How can a few antibody loops hold a largely helical surface on which charged side chains lie among hydrophobic ones? Covering the hydrophobic groups is favorable, but every charge pulled out of water needs a new partner. This was the problem posed to a 126-residue nanobody by an HTH dtxR-type domain-containing protein from the Asgard group.

Target sequence: MEMTKALEDYLKTIYTIETERGSVGVSDIAETMNVKAPSVTTALQRLRKLGLVDYQPYQEVHLTEKGFRVASKIQERFQVLYDFLLLLGIGDEIANLDACEIEHVAHRETIACLTEFLKFMREGPRMPKWLSCFKEFQESGKFPEQCSGL

Starting nanobody: EVQLQASGGGLVQAGGSLRLSCAASGRNIELYATAWFRQAPGKEREFVTAIGGFSDRTSYTDSVKGRFTISRDNAKNTVYLEMNSLKPEDTAVYYCATVFGSRIRFSSNPRVFDYWGQGTQVTVSS

A model of the two together, with the target as the first chain:
């Protein structure tokens, strides 16, 4: 069974609250998403049938291992943009705000290319030195001599 | 693949200090978020602190703020945890873990981390 966009939004919200606070209630989700509790409980029942959450009436909501993996993938668009902006030297507050805005307007192809660029940075043998050199260039406006040959 | 070696644990009196090390091999730890978790006997593993990849942004659980400091030495490829004003309730096995990227927003969830070190025991006597 494939996820609807609405269920994806609920799952992302549960992921965020669980990772920030350790526990998730129906009221927390309703407040965060600006919806009424019956809508939340309906979504939770559907997510439970998909095996993505553990939920019983009057109990806290928890992500299953499958639910955590799916939520992590859904959150990845934001994470790619955020990591990229931090890599460029943008501070946390601005990076968070701009990643949110760019996520809304970016085409899938743009996110895919940025994802591959970050993978290249992660796996490339010269990437740590490249990053150090880039930061020196940003500070001085000149290409550092120790970085020639990259 | 990242391999992590946690060390620096030991026995210390309450009010004392200790520095833990998480030495990495395989990849440059500057690109990875690194977190410390701890587990006391009979309790679940809990988040202590983290430092993000790409930046020096840090996060701390409330009970250690002002007492613990996380830092990274890129030259030694090592993350440190400076623990001051230690209390008996800080007694636990301390684990370090890493994941690629900044990840600081989600660093309190152990399921986020791909690579884990072996633990080092910290014991604080009253």
């Amino acid at each position: 069974m494939e996820m609807t966009k609405a269920l994806e939004d609920y799952l992302k919200t549960i992921y965020t609250i669980e990772t920030e606070r350790g526990s998730v209630g129906v009221s927390d989700i309703a407040e965060t998403m600006n919806v009424k509790a019956p809508s939340v409980t309906t979504a939770l029942q559907r997510l439970r049938k998909l095996g993505l959450v553990d939920y019983q009436p009057y109990q806290e909501v928890h992500l299953t291992e499958k639910g955590f993996r799916v939520a992590s993938k859904i959150q990845e668009r934001f994470q790619v943009l955020y990591d990229f902006l931090l890599l460029l030297g943008i501070g946390d507050e601005i990076a968070n705000l701009d990643a949110c805005e760019i996520e809304h307007v970016a085409h899938r192809e743009t996110i895919a290319c940025l994802t591959e660029f970050l993978k290249f940075m992660r796996e490339g043998p010269r990437m740590p030195k490249w990053l150090s050199c880039f930061k020196e260039f940003q500070e001085s406006g000149k290409f550092p001599e120790q970085c020639s040959g990259l | 693949e990242v391999q992590l070696q946690a060390s620096g644990g030991g026995l210390v009196q309450a009010g004392g200090s200790l520095r833990l090390s998480c030495a990495a091999s395989g990849r440059n730890i500057e690109l990875y978020a690194t977190a410390w978790f701890r587990q006391a006997p009979g309790k679940e593993r809990e988040f202590v602190t983290a430092i993000g990849g790409f930046s020096d942004r840090t996060s701390y659980t409330d009970s250690v703020k002002g007492r613990f400091t996380i830092s990274r030495d890129n030259a030694k490829n090592t993350v440190y945890l400076e623990m001051n004003s230690l209390k008996p309730e800080d007694t636990a096995v301390y684990y370090c873990a890493t994941v690629f990227g900044s990840r600081i927003r989600f660093s309190s969830n152990p399921r986020v981390f791909d690579y884990w070190g072996q633990g080092t025991q910290v014991t604080v006597s009253s």

All structures and binding outcomes here were predicted by a model, and none was measured in an experiment. Residues are numbered sequentially along each chain, not by an antibody scheme.

The first mutant combined Y to R at position 32, R to V at 105, F to R at 106 and Y to L at 115. Judged against the starting design, its predicted hold was neither firmer nor looser. In the binder's CDR3 loop, position 105 traded a salt bridge to target E20 and a hydrogen bond to N96 for contact with T19. Position 106 left target Y15 and Q75 for E20 and R21, with hydrogen bonds to the T19 and R21 backbones. The pose shifted and binder R103 took over the E20 bridge, so gains may have offset losses. The starting design was kept.

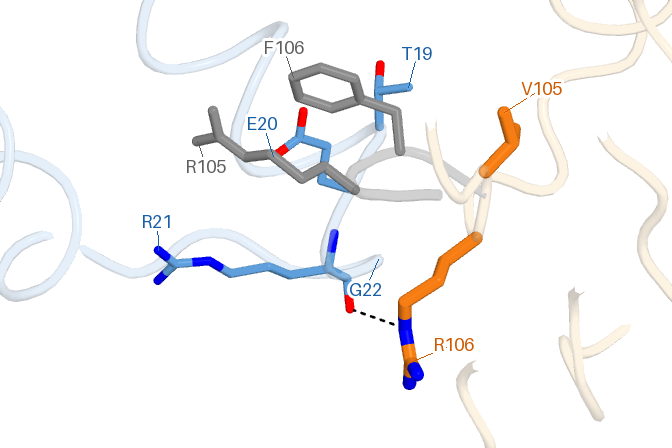
F to R at 106 and R to V at 105 near target T19, E20 and R21, with the old binder overlaid on the new pose (old side chains gray, new orange, target blue). Throughout, dashed lines are the polar contacts of just the one model drawn; the text goes by what most predictions agree on, which may be fewer bonds.

Given G to A at position 101 and D to S at 114, the model expected diminished binding. Binder G101 had only grazed target D83, and binder D114 had no steady partner. The mutant could not be placed reliably, and these sparse contacts did not explain the loss.

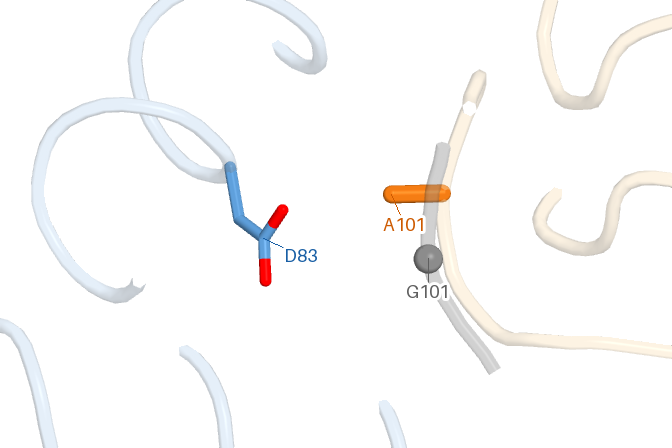
G to A at 101 beside target D83.

When L to M at position 31, R to V at 57, F to P at 106 and N to I at 109 were modeled, the complex was destabilized. Binder R57 had formed a salt bridge with target D92, while F106 had lain against target Y15, T19 and Q75. No dependable pose emerged. Losing the charge or the ring could have mattered, as could proline's constraint on the loop.

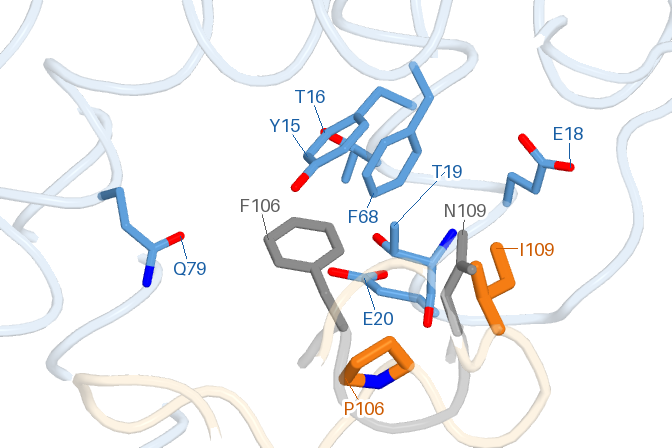
F to P at 106 and N to I at 109 near target Y15, T19 and F68.

R to E at position 27 with R to N at 111 weakened predicted binding. Binder R27 had merely brushed the target, but R111 had paired with target E18 and E65, hydrogen-bonded to the L63 backbone and rested on F68. The mutant's placement was uncertain, though a short, neutral asparagine seemed unlikely to do all those jobs.

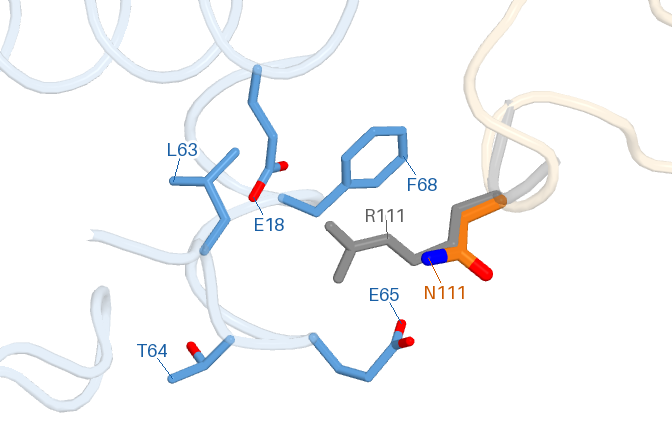
R to N at 111, overlaid on the earlier pose, with target E18, L63, E65 and F68.

The next mutant carried L to E at position 31, F to L at 54, S to K at 102 and F to P at 106. Its computed hold was looser than the starting design's. Binder F54 in CDR2 had covered target D83 and L87, and S102 had touched target Y82 and made a backbone hydrogen bond to D83. Removing aromatic rings while adding charges plausibly spoiled the fit, but the pose was unresolved and no single substitution could be blamed.

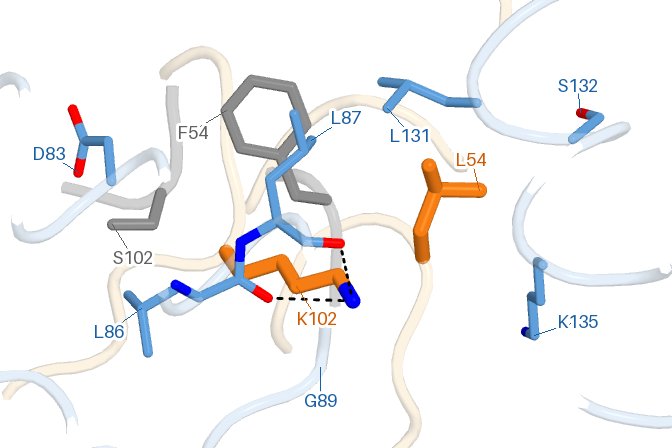
S to K at 102 and F to L at 54 near target D83, L87 and L131.

With R to K at position 27, R to Y at 57, F to Q at 100 and R to T at 105, the model expected poorer binding. The substitutions removed the arginines that had paired with target D92 and E20, along with the ring that had met target L118 and R122. No clear binding mode remained, perhaps because charge pairing and hydrophobic contact were lost together.

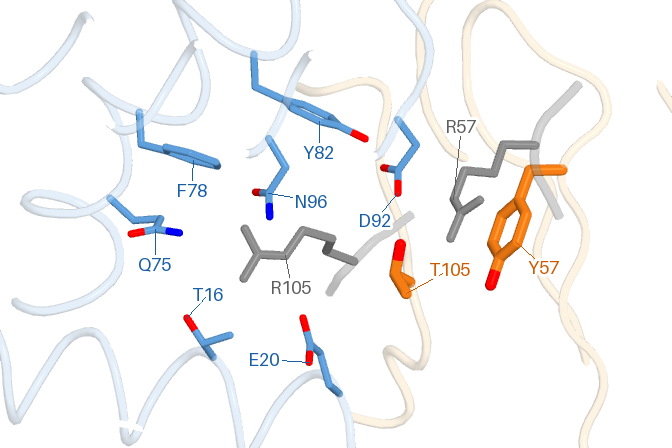
R to T at 105 and R to Y at 57 near target E20, D92 and N96.

When R to Y at position 103 was modeled, the complex was stabilized. Both side chains leaned from CDR3 onto target Q79, so the contacts offered no clear reason for the gain. This mutant became the best design so far.

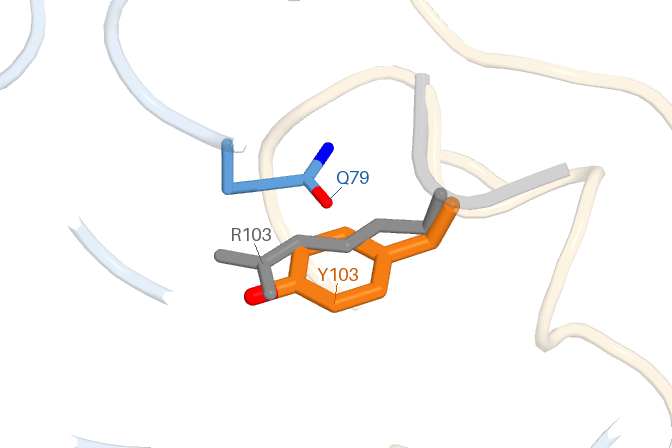
R to Y at 103 beside target Q79.

On that background, S to A at position 108 weakened predicted binding. The serine had hydrogen-bonded to the backbone of target T19, and the alanine mutant found no convincing pose. Since alanine is serine without its hydroxyl, that small polar group probably helped to anchor the loop.

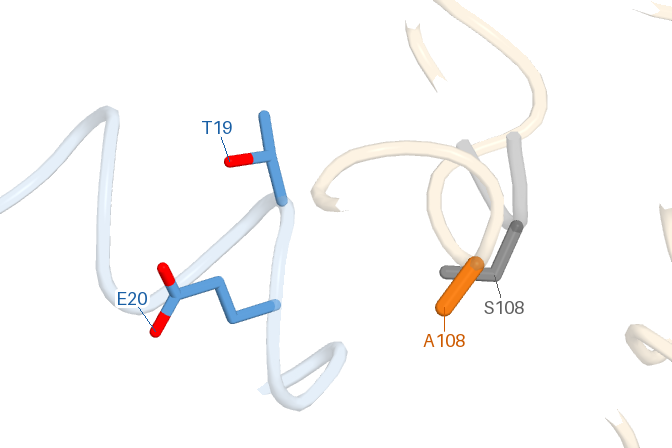
S to A at 108 beside target T19 and E20.

Judged against the best design so far, the mutant with N to S at position 109 had a looser predicted hold. Both residues touched target T19. The smaller serine gained no new partner in this setting, which may have left its reduced surface uncompensated.

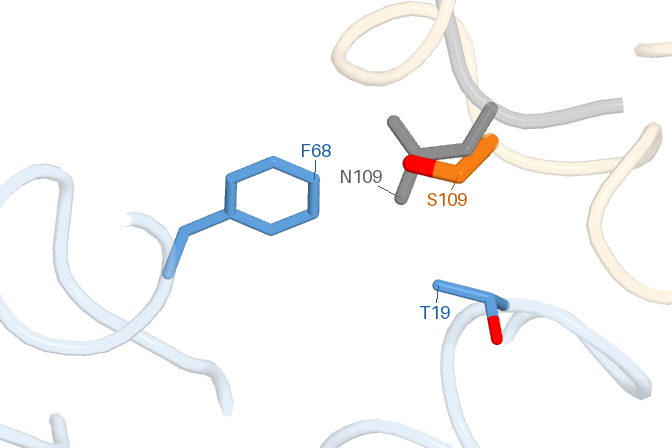
N to S at 109 near target T19 and F68.

Given F to Y at position 106 and S to A at 108, the model expected diminished binding. Binder F106 had rested on target Y15 and T19, and the serine hydroxyl at 108 was again removed. The resulting pose was unreliable. Because the alanine had been unfavorable alone, this mutant said little about the tyrosine.

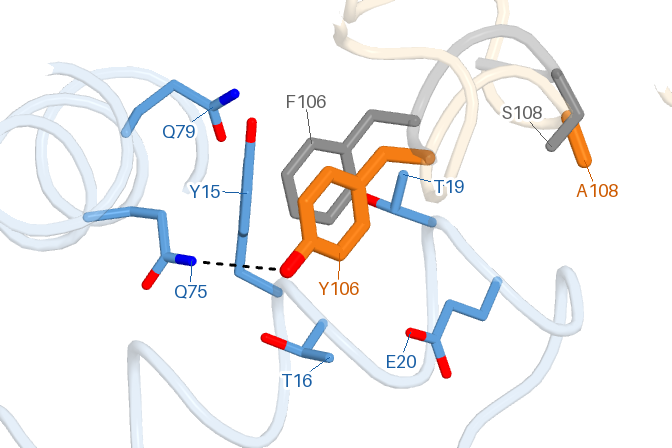
F to Y at 106 and S to A at 108 near target Y15, T19 and E20.

When Y to W at position 32, T to V at 34, Y to R at 103 and N to S at 109 were modeled, the complex was stabilized. In CDR1, the larger W32 ring lay against target R122, which tyrosine had scarcely reached. Binder S109 now hydrogen-bonded to target E18 while keeping contact with T19. The restored R103 still met target Q79, and V34 had no steady target contact. Elsewhere, the salt bridge to target D92 passed from binder R57 to R105. The credit could not be divided, and all four substitutions were carried forward in the new best design so far.

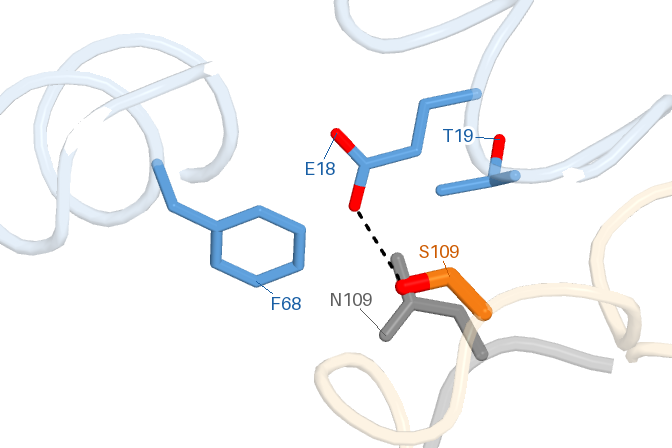
N to S at 109 with target E18, T19 and F68.

N to E at position 28 with R to F at 111 greatly weakened predicted binding. Binder N28 had touched target R126 and shared a backbone hydrogen bond with P125, while R111 had still engaged target E18, E65, L63 and F68. The model could not settle on a pose. Phenylalanine offers a packing surface but none of arginine's polar bonds, a likely cost, although the new glutamate may also have contributed.

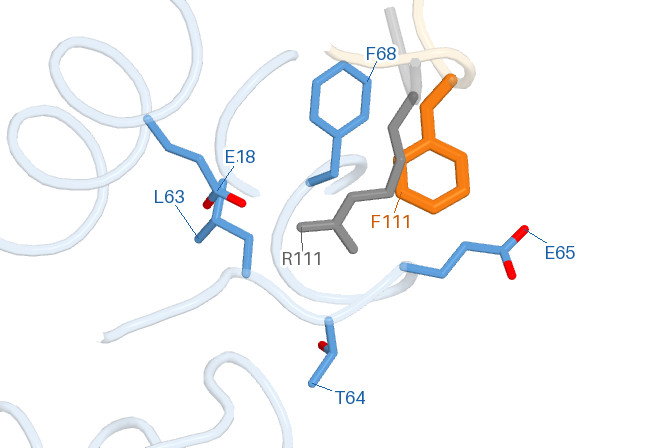
R to F at 111 near target E18, L63, E65 and F68.

Another mutant paired F to Y at position 106 with S to V at 107. Its predicted hold was far firmer than that of the best design so far. Y106 kept the ring's contacts with target E20, F78 and Y82, added T16 and T19, and hydrogen-bonded to N96. V107 preserved the main-chain hydrogen bond to target T19, which needs no serine hydroxyl. Meanwhile, binder F54 moved from target D83 and L87 to M127 and L131. Tyrosine seemed well suited to an aromatic patch with a polar edge, though valine's share was not isolated. Both substitutions were carried forward.

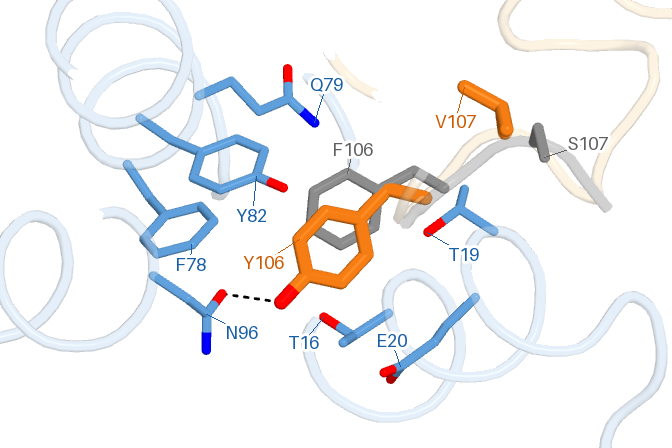
F to Y at 106 and S to V at 107 near target T19, F78, Y82 and N96.

Given F to L at position 100 and S to N at 109, the model expected sharply diminished binding. Binder F100 had lain against target M121 and R122, and S109 had bonded to target E18. Leucine lacks the broad, flat face of a ring, and asparagine places its polar atoms farther out than serine does. With no trustworthy pose, either could have been responsible.

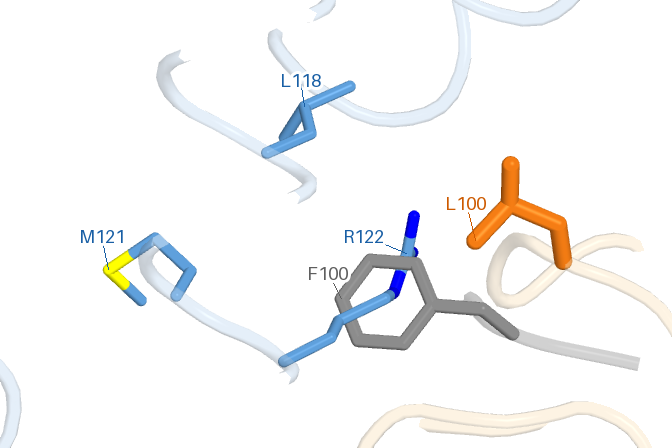
F to L at 100 near target L118, M121 and R122.

When S to N at position 109 was modeled alone, the complex was strongly destabilized. Asparagine still touched target T19 but lost E18, and binder F54 slid back toward target D83 and L87. Earlier, asparagine had been the better residue, in a design where serine did not reach E18. Serine's advantage therefore appeared to depend on surroundings that allowed this hydrogen bond.

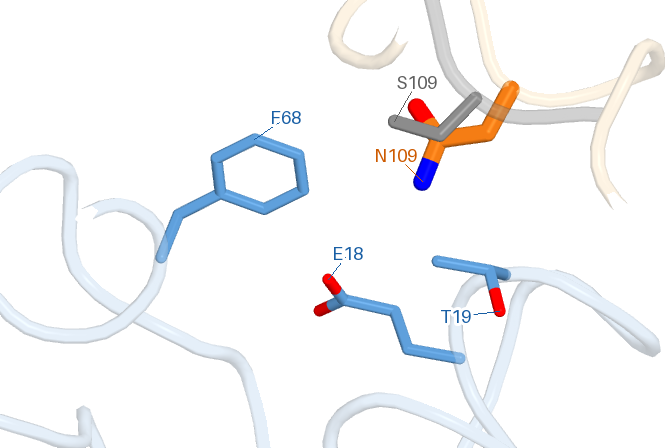
S to N at 109 with target E18, T19 and F68.

R to I at position 111 greatly weakened predicted binding. The salt bridge to target E18, the hydrogen bond to the L63 backbone and the contact with F68 gave way to packing against target R69 alone. Binder L31 and F54 also lost their contact with target L131. This single substitution suggested that hydrophobic bulk could not replace arginine's reach, charge and hydrogen bonding.

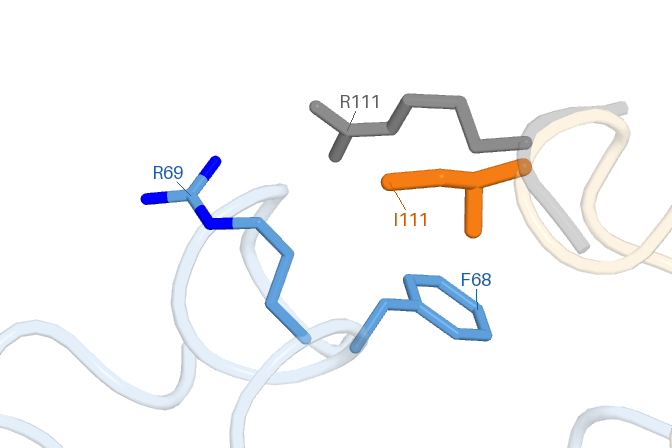
R to I at 111 near target F68 and R69, with the old binder overlaid on the new pose.

The best design overall differed from the start by Y to W at position 32, T to V at 34, F to Y at 106, S to V at 107 and N to S at 109. Its predicted binding was far better than the starting design's, and its interface was modeled with confidence.

Final nanobody: EVQLQASGGGLVQAGGSLRLSCAASGRNIELWAVAWFRQAPGKEREFVTAIGGFSDRTSYTDSVKGRFTISRDNAKNTVYLEMNSLKPEDTAVYYCATVFGSRIRYVSSPRVFDYWGQGTQVTVSS

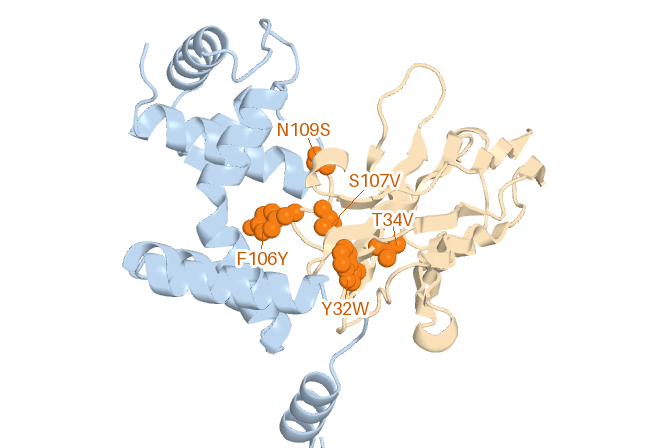
The whole final complex, with the target pale blue, the binder pale orange and the side chains that differ from the start as orange spheres.

The predictions favored a binder whose CDR3 carried most of the interface by combining positive charges, aromatic rings and small hydroxyl groups. The clearest preferences, each tested alone, were arginine at 111 against target E18, L63 and F68, serine at 108 beside the backbone of target T19 and E20, and serine at 109 where it could reach target E18. Tyrosine at 106, accompanied by valine at 107, suited the target patch formed by F78, Y82 and N96. Binder R105 paired with target E20 and D92, and R103 with target D83, although tyrosine had also served well at 103.

Across the rest of the site, the favored design laid large rings against long side chains: binder W32 on target R122, F100 on target M121 and R122, and F54 on target M127, L131 and K135. Support for these came only from contacts and combined substitutions. The changes to avoid, by these predictions, were neutral replacements for R111, loss of the hydroxyl at 108, asparagine at 109 once serine had engaged E18, and combinations that put proline at 106 or removed the ring at 100.